# Recognizing a Mixed Polar and Hydrophobic Surface on a VOC Domain

The site on this VOC domain-containing protein interleaves basic, acidic and hydrophobic side chains. An antibody Fv must cover the nonpolar patches while compensating the polar groups for the water it displaces. All structures and outcomes described here are model predictions rather than experimental findings.

Target sequence: MAYYETNPRRNSLLGHLSFGVKSMSTCEPFYDAILAPFGIVQVFRNAPRSSAATTCGWGYGSSEPFTLFESPEAAPHGKRTHLAFNAPSRVAVKSFYEAALKNGGTSDGEPGLRTLYGENYYACFVFDPEGHRLEAVFQDPEAEQQ

Starting Fv: VH: QVQLQESGPGLVAPSQSLSITCTVSGFSSMFFVDNWVRQPPGKGLEWLGMISVNGKTSYNSALKSRLSISKDNSKSQVFLKMNSLHTDDTARYYCARQYLFEIEYWGQGTTLTVSS VL: DIVLTQSPASLSASVGETVTITCRASGNIGSQLAWYQQKQGKSPQLLVYSASRLDDGVPSRFSGSGSGTQYSLKINSLQPEDFGSYYCQHADNAVLTFGGGTKLEIK

Co-folded model of the target and the binder:
Amino acid sequence: MAYYETNPRRNSLLGHLSFGVKSMSTCEPFYDAILAPFGIVQVFRNAPRSSAATTCGWGYGSSEPFTLFESPEAAPHGKRTHLAFNAPSRVAVKSFYEAALKNGGTSDGEPGLRTLYGENYYACFVFDPEGHRLEAVFQDPEAEQQ
Amino acid sequence: QVQLQESGPGLVAPSQSLSITCTVSGFSSMFFVDNWVRQPPGKGLEWLGMISVNGKTSYNSALKSRLSISKDNSKSQVFLKMNSLHTDDTARYYCARQYLFEIEYWGQGTTLTVSS
Amino acid sequence: DIVLTQSPASLSASVGETVTITCRASGNIGSQLAWYQQKQGKSPQLLVYSASRLDDGVPSRFSGSGSGTQYSLKINSLQPEDFGSYYCQHADNAVLTFGGGTKLEIK
């Protein structure tokens, strides 16, 4: 598509992503910790008084590409589903992984090259505390990561 | 749904070559890896090799000199070739589709007998 | 490369018993381990992925556990249809590894 190849204002194809979690008290600190190495911070939080359902959004500046909604009906996605976050460096991929394990996540694959996916595909895989399958990836060729 | 079906020669003499085709129906993804796995009669599973969507291959190091895996995406086919067959190569040969780190789909397998 | 060692190689048990099959990795595999069931004459079928997560449709009497280098598959209240062979598996960047298998016979 010419628009996505040539437009200098093009963002990633996905404008926003949100999903439900059963426990924001568990998931909020997990996502705070895993996204911090990317320079991504919580930019939105709302805890409605009458509904008690908390919403948290992460991003930068006025951008909120990632949002969690607290819901008792929340469940992990299907087994072939995973969410991949673009990391700024290989060090950030490692930091994402370490933060996940310290904050209630579990390993699904240590940081490392995944050359079957691409020559410079450097990634880790984890589950969040509620079983959502996550990935952090850095795949710039020969890029300076500092 | 994804389905895999192997087809091969059945019976082959020693020193000849094996060629097996796996026909894959259904969807594909950059995270799928197609594997060849064999199982000698009464024995366990032995991984032979793999090929990724972008054509990158990897082989069992003990068998690497005799193996070649290739694919034809236009026909949705994956090929296993094995040279210099021995009677020890008698086995059921499976193709198996891996998503990320686990095999989700197995073919029914095809039996190869290497006998004079 | 990682080597997976399964034990026992075979076992017999009665219907209703609980059995445990173990898989030891030669190095830390970070819970990246799958279990397969193979009934006689059939292709293997996925039971457990990522050490402890059941595949869709797998009965809850199956459970996987472990971390680091030590992993187990447990079958509670063994049923006649559980007869067959069980394999653990690890996937590296470019290598797939199976354990030697465990043959489960129902008395």

Antibody residues are marked HC (heavy chain) or LC (light chain), and unmarked residues belong to the target. Numbering is sequential along each chain.

## The basic loop and the acidic strand

The first variant combines HC Phe32Asp in CDR-H1 with LC Asp92His in CDR-L3, replacing residues that have no lasting contact with the target. Predicted binding is stronger, and this becomes the running best. HC Asp32 forms a salt bridge with Arg80, which loses its contact with HC Tyr105, while LC His92 finds no steady partner. The new charge pair is a plausible source of the gain.

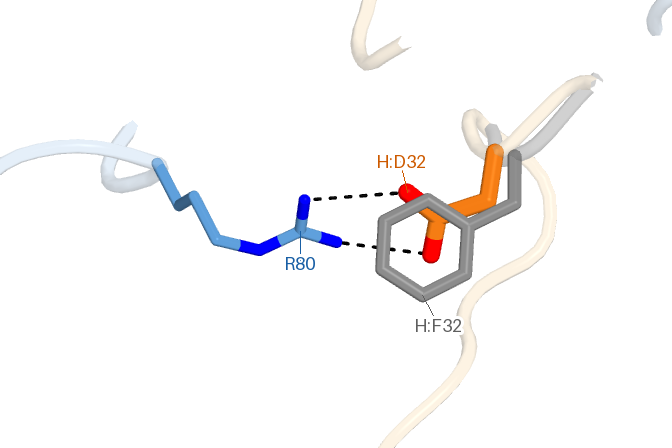
HC Phe32Asp beside Arg80, with the old side chain gray, the new one orange and the target blue. These views use one predicted model apiece and draw its polar contacts as dashes; the discussion ignores those that don't recur across predictions.

HC Phe101Asn replaces a CDR-H3 ring lying against Arg114 and Phe125, while LC Gly30Tyr changes a CDR-L1 residue that grazes Ser107. The predicted effect is positive, and both mutations are kept. HC Asn101 hydrogen-bonds to the Asp108 backbone. LC Tyr30 makes a backbone hydrogen bond with Ser107 and rests on Glu110, which also gains a hydrogen bond from LC Gln32. Fuller engagement of this strand probably helps.

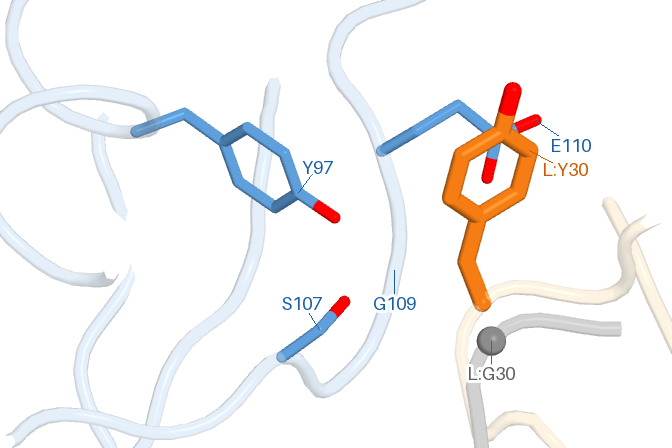
LC Gly30Tyr with Tyr97, Ser107, Gly109 and Glu110.

## Aromatic contacts across the site

HC Phe31Leu alters a CDR-H1 contact with His82 and Tyr117, and LC Arg53Trp a CDR-L2 contact with Phe127. The variant is predicted to bind worse than the running best. LC Trp53 reaches Phe127 and Gly131, but HC Leu31 retains only Tyr117, and HC Tyr99 loses its hydrogen bond to His82. Releasing the histidine may cost more than the indole adds.

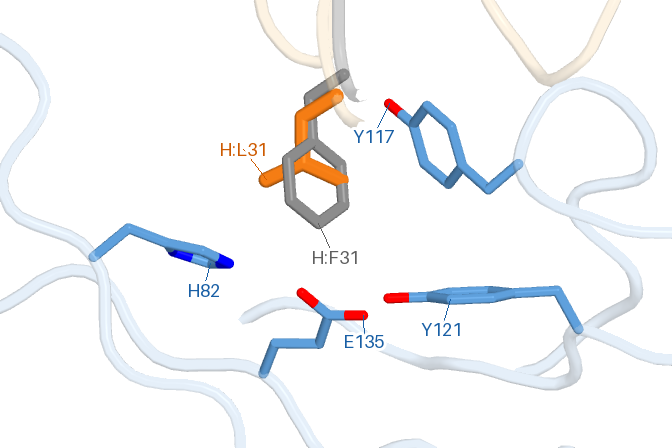
HC Phe31Leu among His82, Tyr117 and Tyr121.

HC Phe27Trp enlarges a CDR-H1 ring resting on Arg80, and LC Tyr49Val replaces a framework ring resting on Arg133. Predicted binding is reduced, so neither is retained. HC Trp27 still meets Arg80, whereas LC Val49 only brushes Phe127 and Arg133, and LC Ser50 loses its hydrogen bond to Arg133. Valine may be too short to support that arginine.

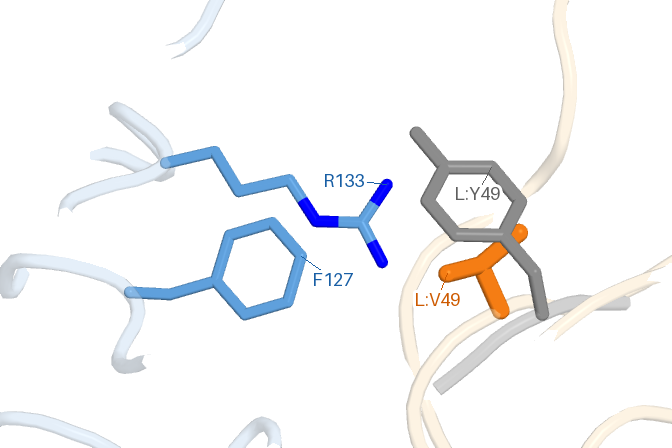
LC Tyr49Val beside Phe127 and Arg133.

HC Phe27Val and HC Phe31Ile put branched aliphatic groups in place of rings, the first touching Arg80 and the second His82 and Tyr117. Predicted binding is far weaker, and the running best stands. HC Val27 has no steady contact, HC Ile31 keeps only Tyr117, and neighboring HC Met30 leaves Tyr117 and Tyr121. The smaller groups seem unable to supply the broad surfaces of the rings.

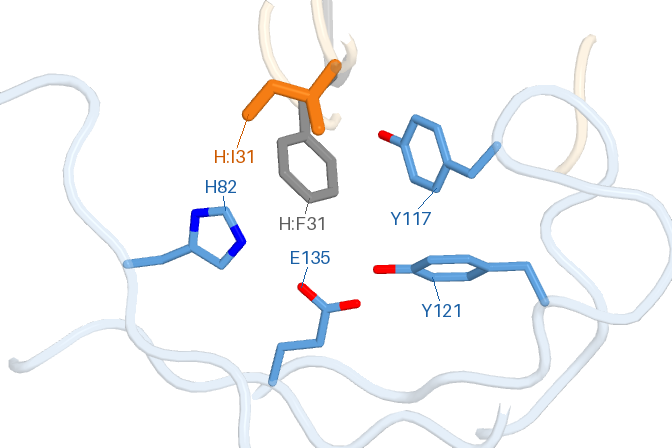
HC Phe31Ile among His82, Tyr117 and Tyr121.

## The short helix and the basic residues

HC Ser29Gly removes a CDR-H1 side chain that skims Arg80. With it comes LC Asn93Asp in CDR-L3, where the amide touches Arg114 and hydrogen-bonds to Thr115 and the backbones of Thr115 and Leu116. Predicted binding is improved, making this the running best. HC Gly29 has no stable contact, while LC Asp93 preserves the network and adds packing against Thr115. A carboxylate probably suits the start of this helix, where backbone NH groups typically lack partners, although the glycine may also contribute.

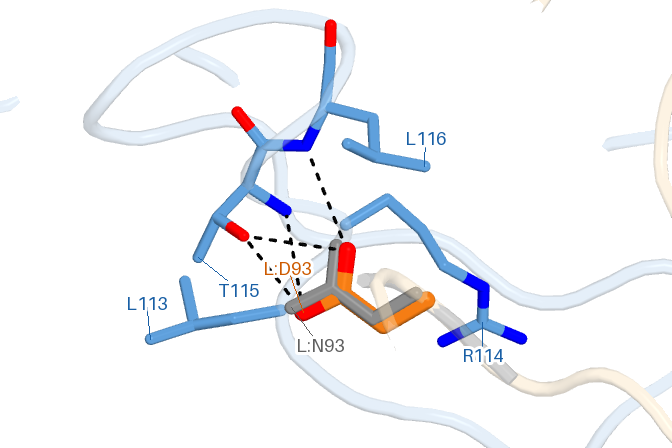
LC Asn93Asp with Leu113, Arg114, Thr115 and Leu116.

HC Asp32Ser changes a salt-bridge partner of Arg80. HC Tyr99Trp replaces a CDR-H3 residue that lies against Arg80 and hydrogen-bonds to its backbone and to His82. The predicted effect is negative, and the pair is dropped. HC Ser32 disengages, and HC Trp99 keeps the packing without the hydrogen bonds, suggesting that these polar interactions matter.

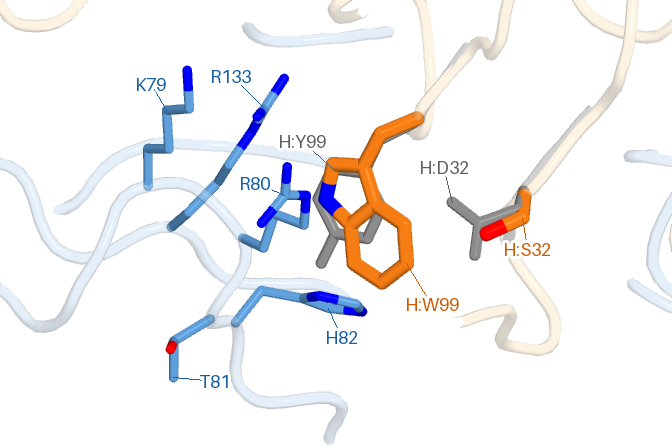
HC Tyr99Trp and HC Asp32Ser around Arg80, Thr81 and His82.

HC Ser52Ala modifies a CDR-H2 contact with Leu116, and HC Glu102Ala removes a CDR-H3 carboxylate paired with Arg133. Predicted binding is essentially unchanged, and the running best stays. HC Ala52 still touches Leu116, HC Ala102 loses contact, and HC Asn101 gains a hydrogen bond to Asp108. The hydroxyl and salt bridge appear dispensable, unless opposing effects cancel.

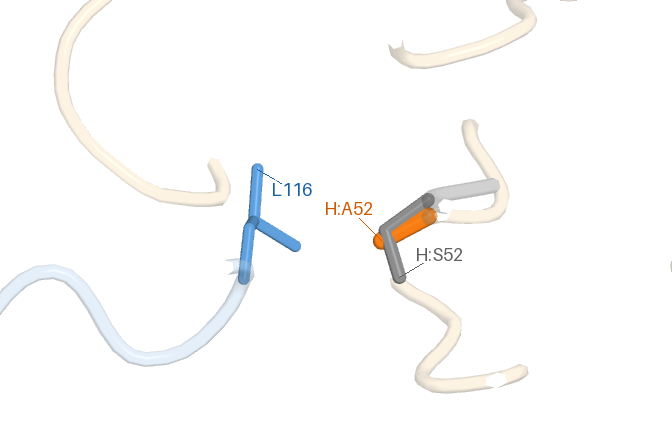
HC Ser52Ala beside Leu116.

HC Phe31Asp and HC Asp32Tyr reverse the order of an aromatic residue, now touching His82, Tyr117 and Tyr121, and an acid paired with Arg80. This variant is predicted to bind worse and is set aside. HC Asp31 only grazes His82 and Tyr117, and HC Tyr32 scarcely meets Arg80. Each kind of chemistry apparently needs its own position.

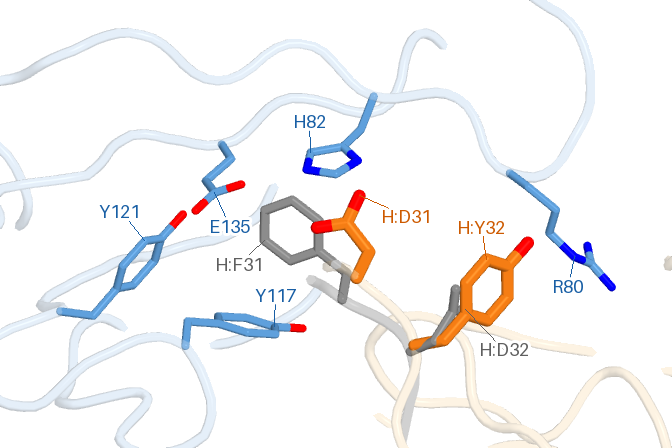
HC Phe31Asp and HC Asp32Tyr with Arg80, His82, Tyr117 and Tyr121.

In CDR-H2, HC Met50Leu and HC Lys56Trp change residues that contact Leu116 and Thr115, respectively. Predicted binding is weaker, and neither carries forward. HC Trp56 shifts to Leu116, which HC Leu50 hardly reaches. Long, flexible side chains may follow this helix better than branched or rigid ones.

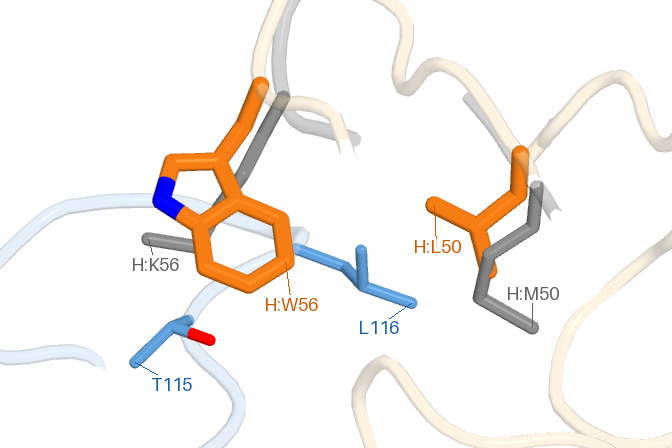
HC Lys56Trp and HC Met50Leu beside Thr115 and Leu116.

HC Glu102Tyr and LC Asp55Leu, the latter in CDR-L2, replace acids paired with Arg133 and Lys79. With predicted binding reduced, the running best holds. HC Tyr102 makes only glancing contacts, and LC Leu55 lies against Lys79 without balancing its charge. Since alanine is tolerated at HC position 102 in an earlier variant, the likelier causes are tyrosine's bulk or the loss of the LC carboxylate.

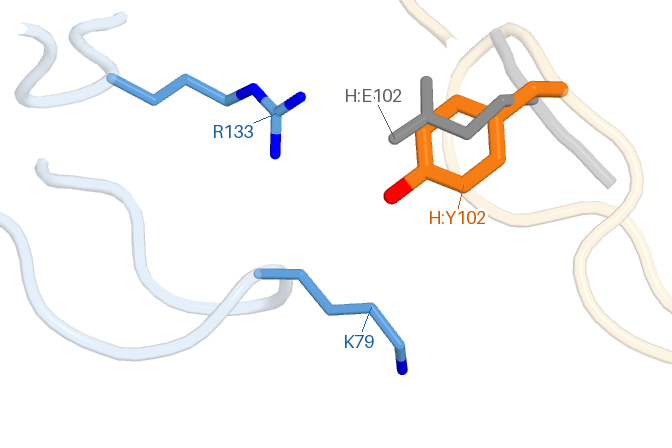
HC Glu102Tyr with Lys79 and Arg133.

## Contacts around Glu110 and Leu116

HC Ser52Thr adds a methyl group to a residue touching Leu116, while LC Tyr30Gly removes the ring on Glu110. The predicted effect is strongly negative, and both are discarded. HC Thr52 still meets Leu116 and LC Gly30 keeps the backbone bond with Ser107, but Glu110 loses both the ring and its hydrogen bond from LC Gln32. This points to the tyrosine, without excluding a cost from threonine.

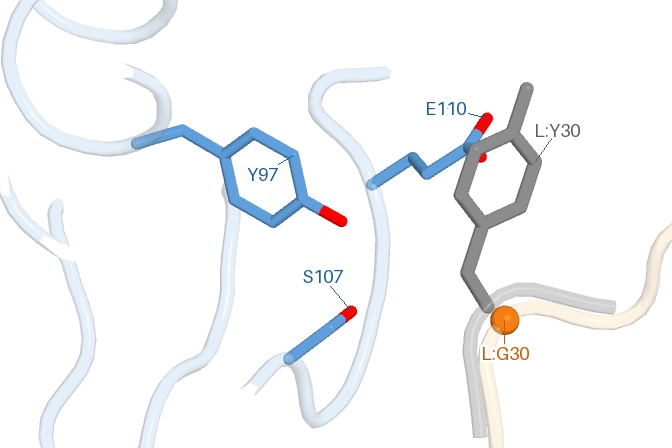
LC Tyr30Gly with Tyr97, Ser107 and Glu110.

HC Ser52Gly removes the side chain against Leu116, and LC His92Asp reverts a residue lightly touching Glu110 and Arg114. Predicted binding is weaker than for the running best, which remains. HC Gly52 scarcely reaches Leu116, LC Asp92 has no steady partner, and LC Gln32 again releases Glu110. Looser packing or repulsion from Glu110 could be responsible.

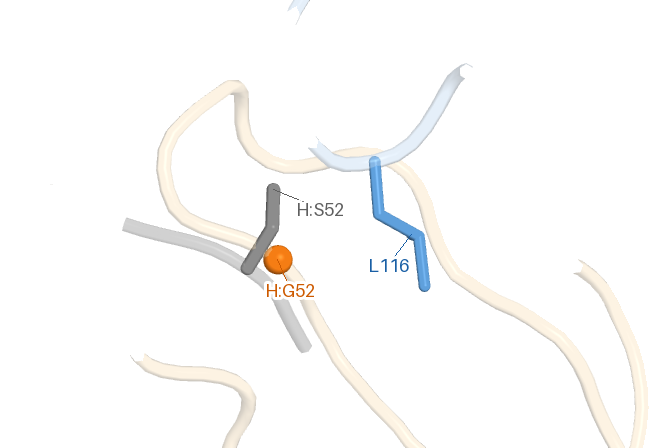
HC Ser52Gly beside Leu116.

## Arg80 and the wider polar network

HC Asp32Glu lengthens an acid paired with Arg80, and LC Asp93His replaces the acid bonded to Thr115 and Leu116. The variant is predicted to bind worse and is not kept. HC Glu32 maintains the salt bridge, but LC His93 moves to Leu113. Loss of the hydrogen bonds at the helix is the more evident explanation.

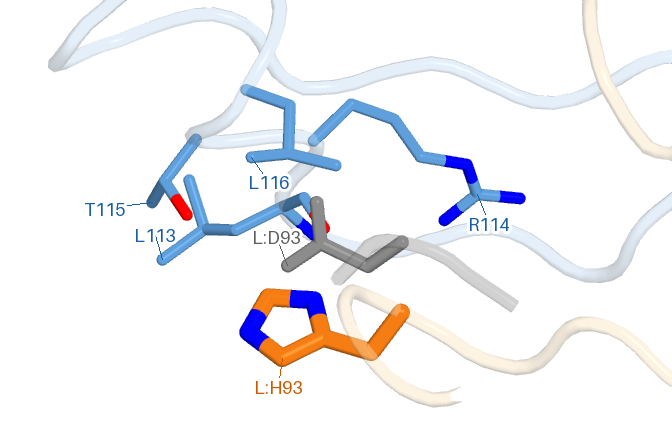
LC Asp93His with Leu113, Arg114, Thr115 and Leu116.

HC Glu104Met changes a CDR-H3 acid that touches Lys79 and pairs with Arg80, while LC Tyr30Met replaces the ring on Glu110. Predicted binding is reduced, leaving the running best in place. HC Met104 preserves packing without the salt bridge, and LC Met30 keeps the Ser107 bond but misses Glu110. Either loss could account for the result.

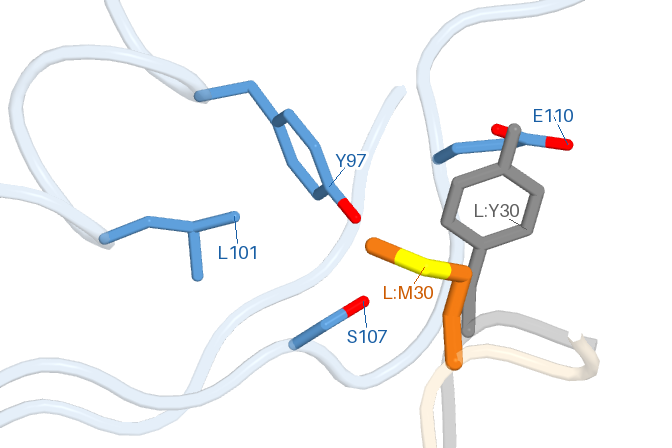
LC Tyr30Met with Tyr97, Leu101, Ser107 and Glu110.

HC Phe31Met replaces the ring against His82, Tyr117 and Tyr121, and HC Tyr99Asp the residue bonded to His82 and the Arg80 backbone. The predicted effect is negative, so neither is adopted. HC Met31 touches the same partners, while HC Asp99 trades those hydrogen bonds for a salt bridge with Arg80. Another charge pair apparently cannot replace what the aromatic residues provide.

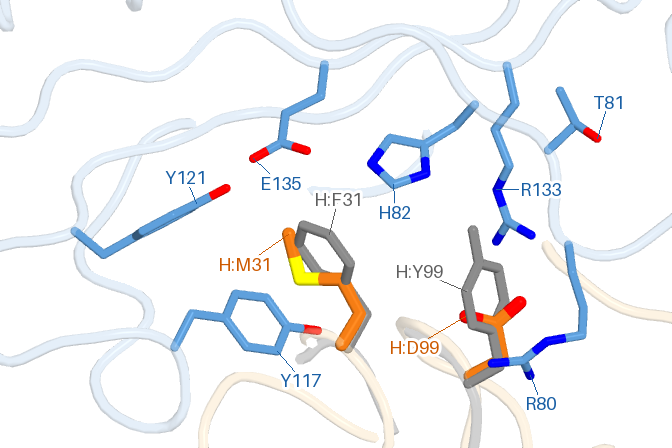
HC Phe31Met and HC Tyr99Asp with Arg80, His82, Tyr117 and Tyr121.

## The assembled interface

The overall best design carries HC Ser29Gly, HC Phe32Asp, HC Phe101Asn, LC Gly30Tyr, LC Asp92His and LC Asn93Asp. Its predicted binding is far stronger than that of the starting Fv, and its interface is modelled with confidence.

Final Fv: VH: QVQLQESGPGLVAPSQSLSITCTVSGFSGMFDVDNWVRQPPGKGLEWLGMISVNGKTSYNSALKSRLSISKDNSKSQVFLKMNSLHTDDTARYYCARQYLNEIEYWGQGTTLTVSS VL: DIVLTQSPASLSASVGETVTITCRASGNIYSQLAWYQQKQGKSPQLLVYSASRLDDGVPSRFSGSGSGTQYSLKINSLQPEDFGSYYCQHAHDAVLTFGGGTKLEIK

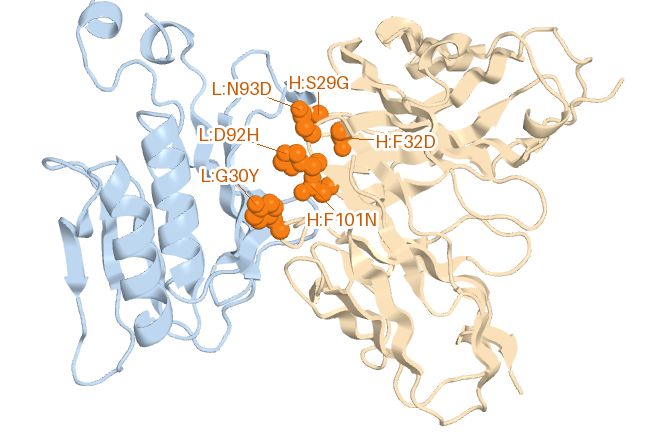
The final complex, with the target pale blue, the binder pale orange and side chains that differ from the start as orange spheres.

Because the mutations come in pairs, preferences at single positions remain inferences. The predictions favor carboxylates at HC positions 32 and 104 for Arg80, at LC position 55 for Lys79, and at LC position 93 for the helix beginning at Thr115. They favor aromatic rings elsewhere: HC Phe31 against His82 and the nearby tyrosines, HC Tyr99 linking Arg80 to His82, LC Tyr30 over Glu110, and LC Tyr49 against Arg133. Polar HC Asn101 appears to suit the Asp108 backbone, while Leu116 is accommodated by HC Met50 and a small serine or alanine at HC position 52.

The predictions disfavor exchanging those rings for aliphatic groups, acids or glycine, and giving up the hydrogen bonds at His82 or the helix for extra bulk.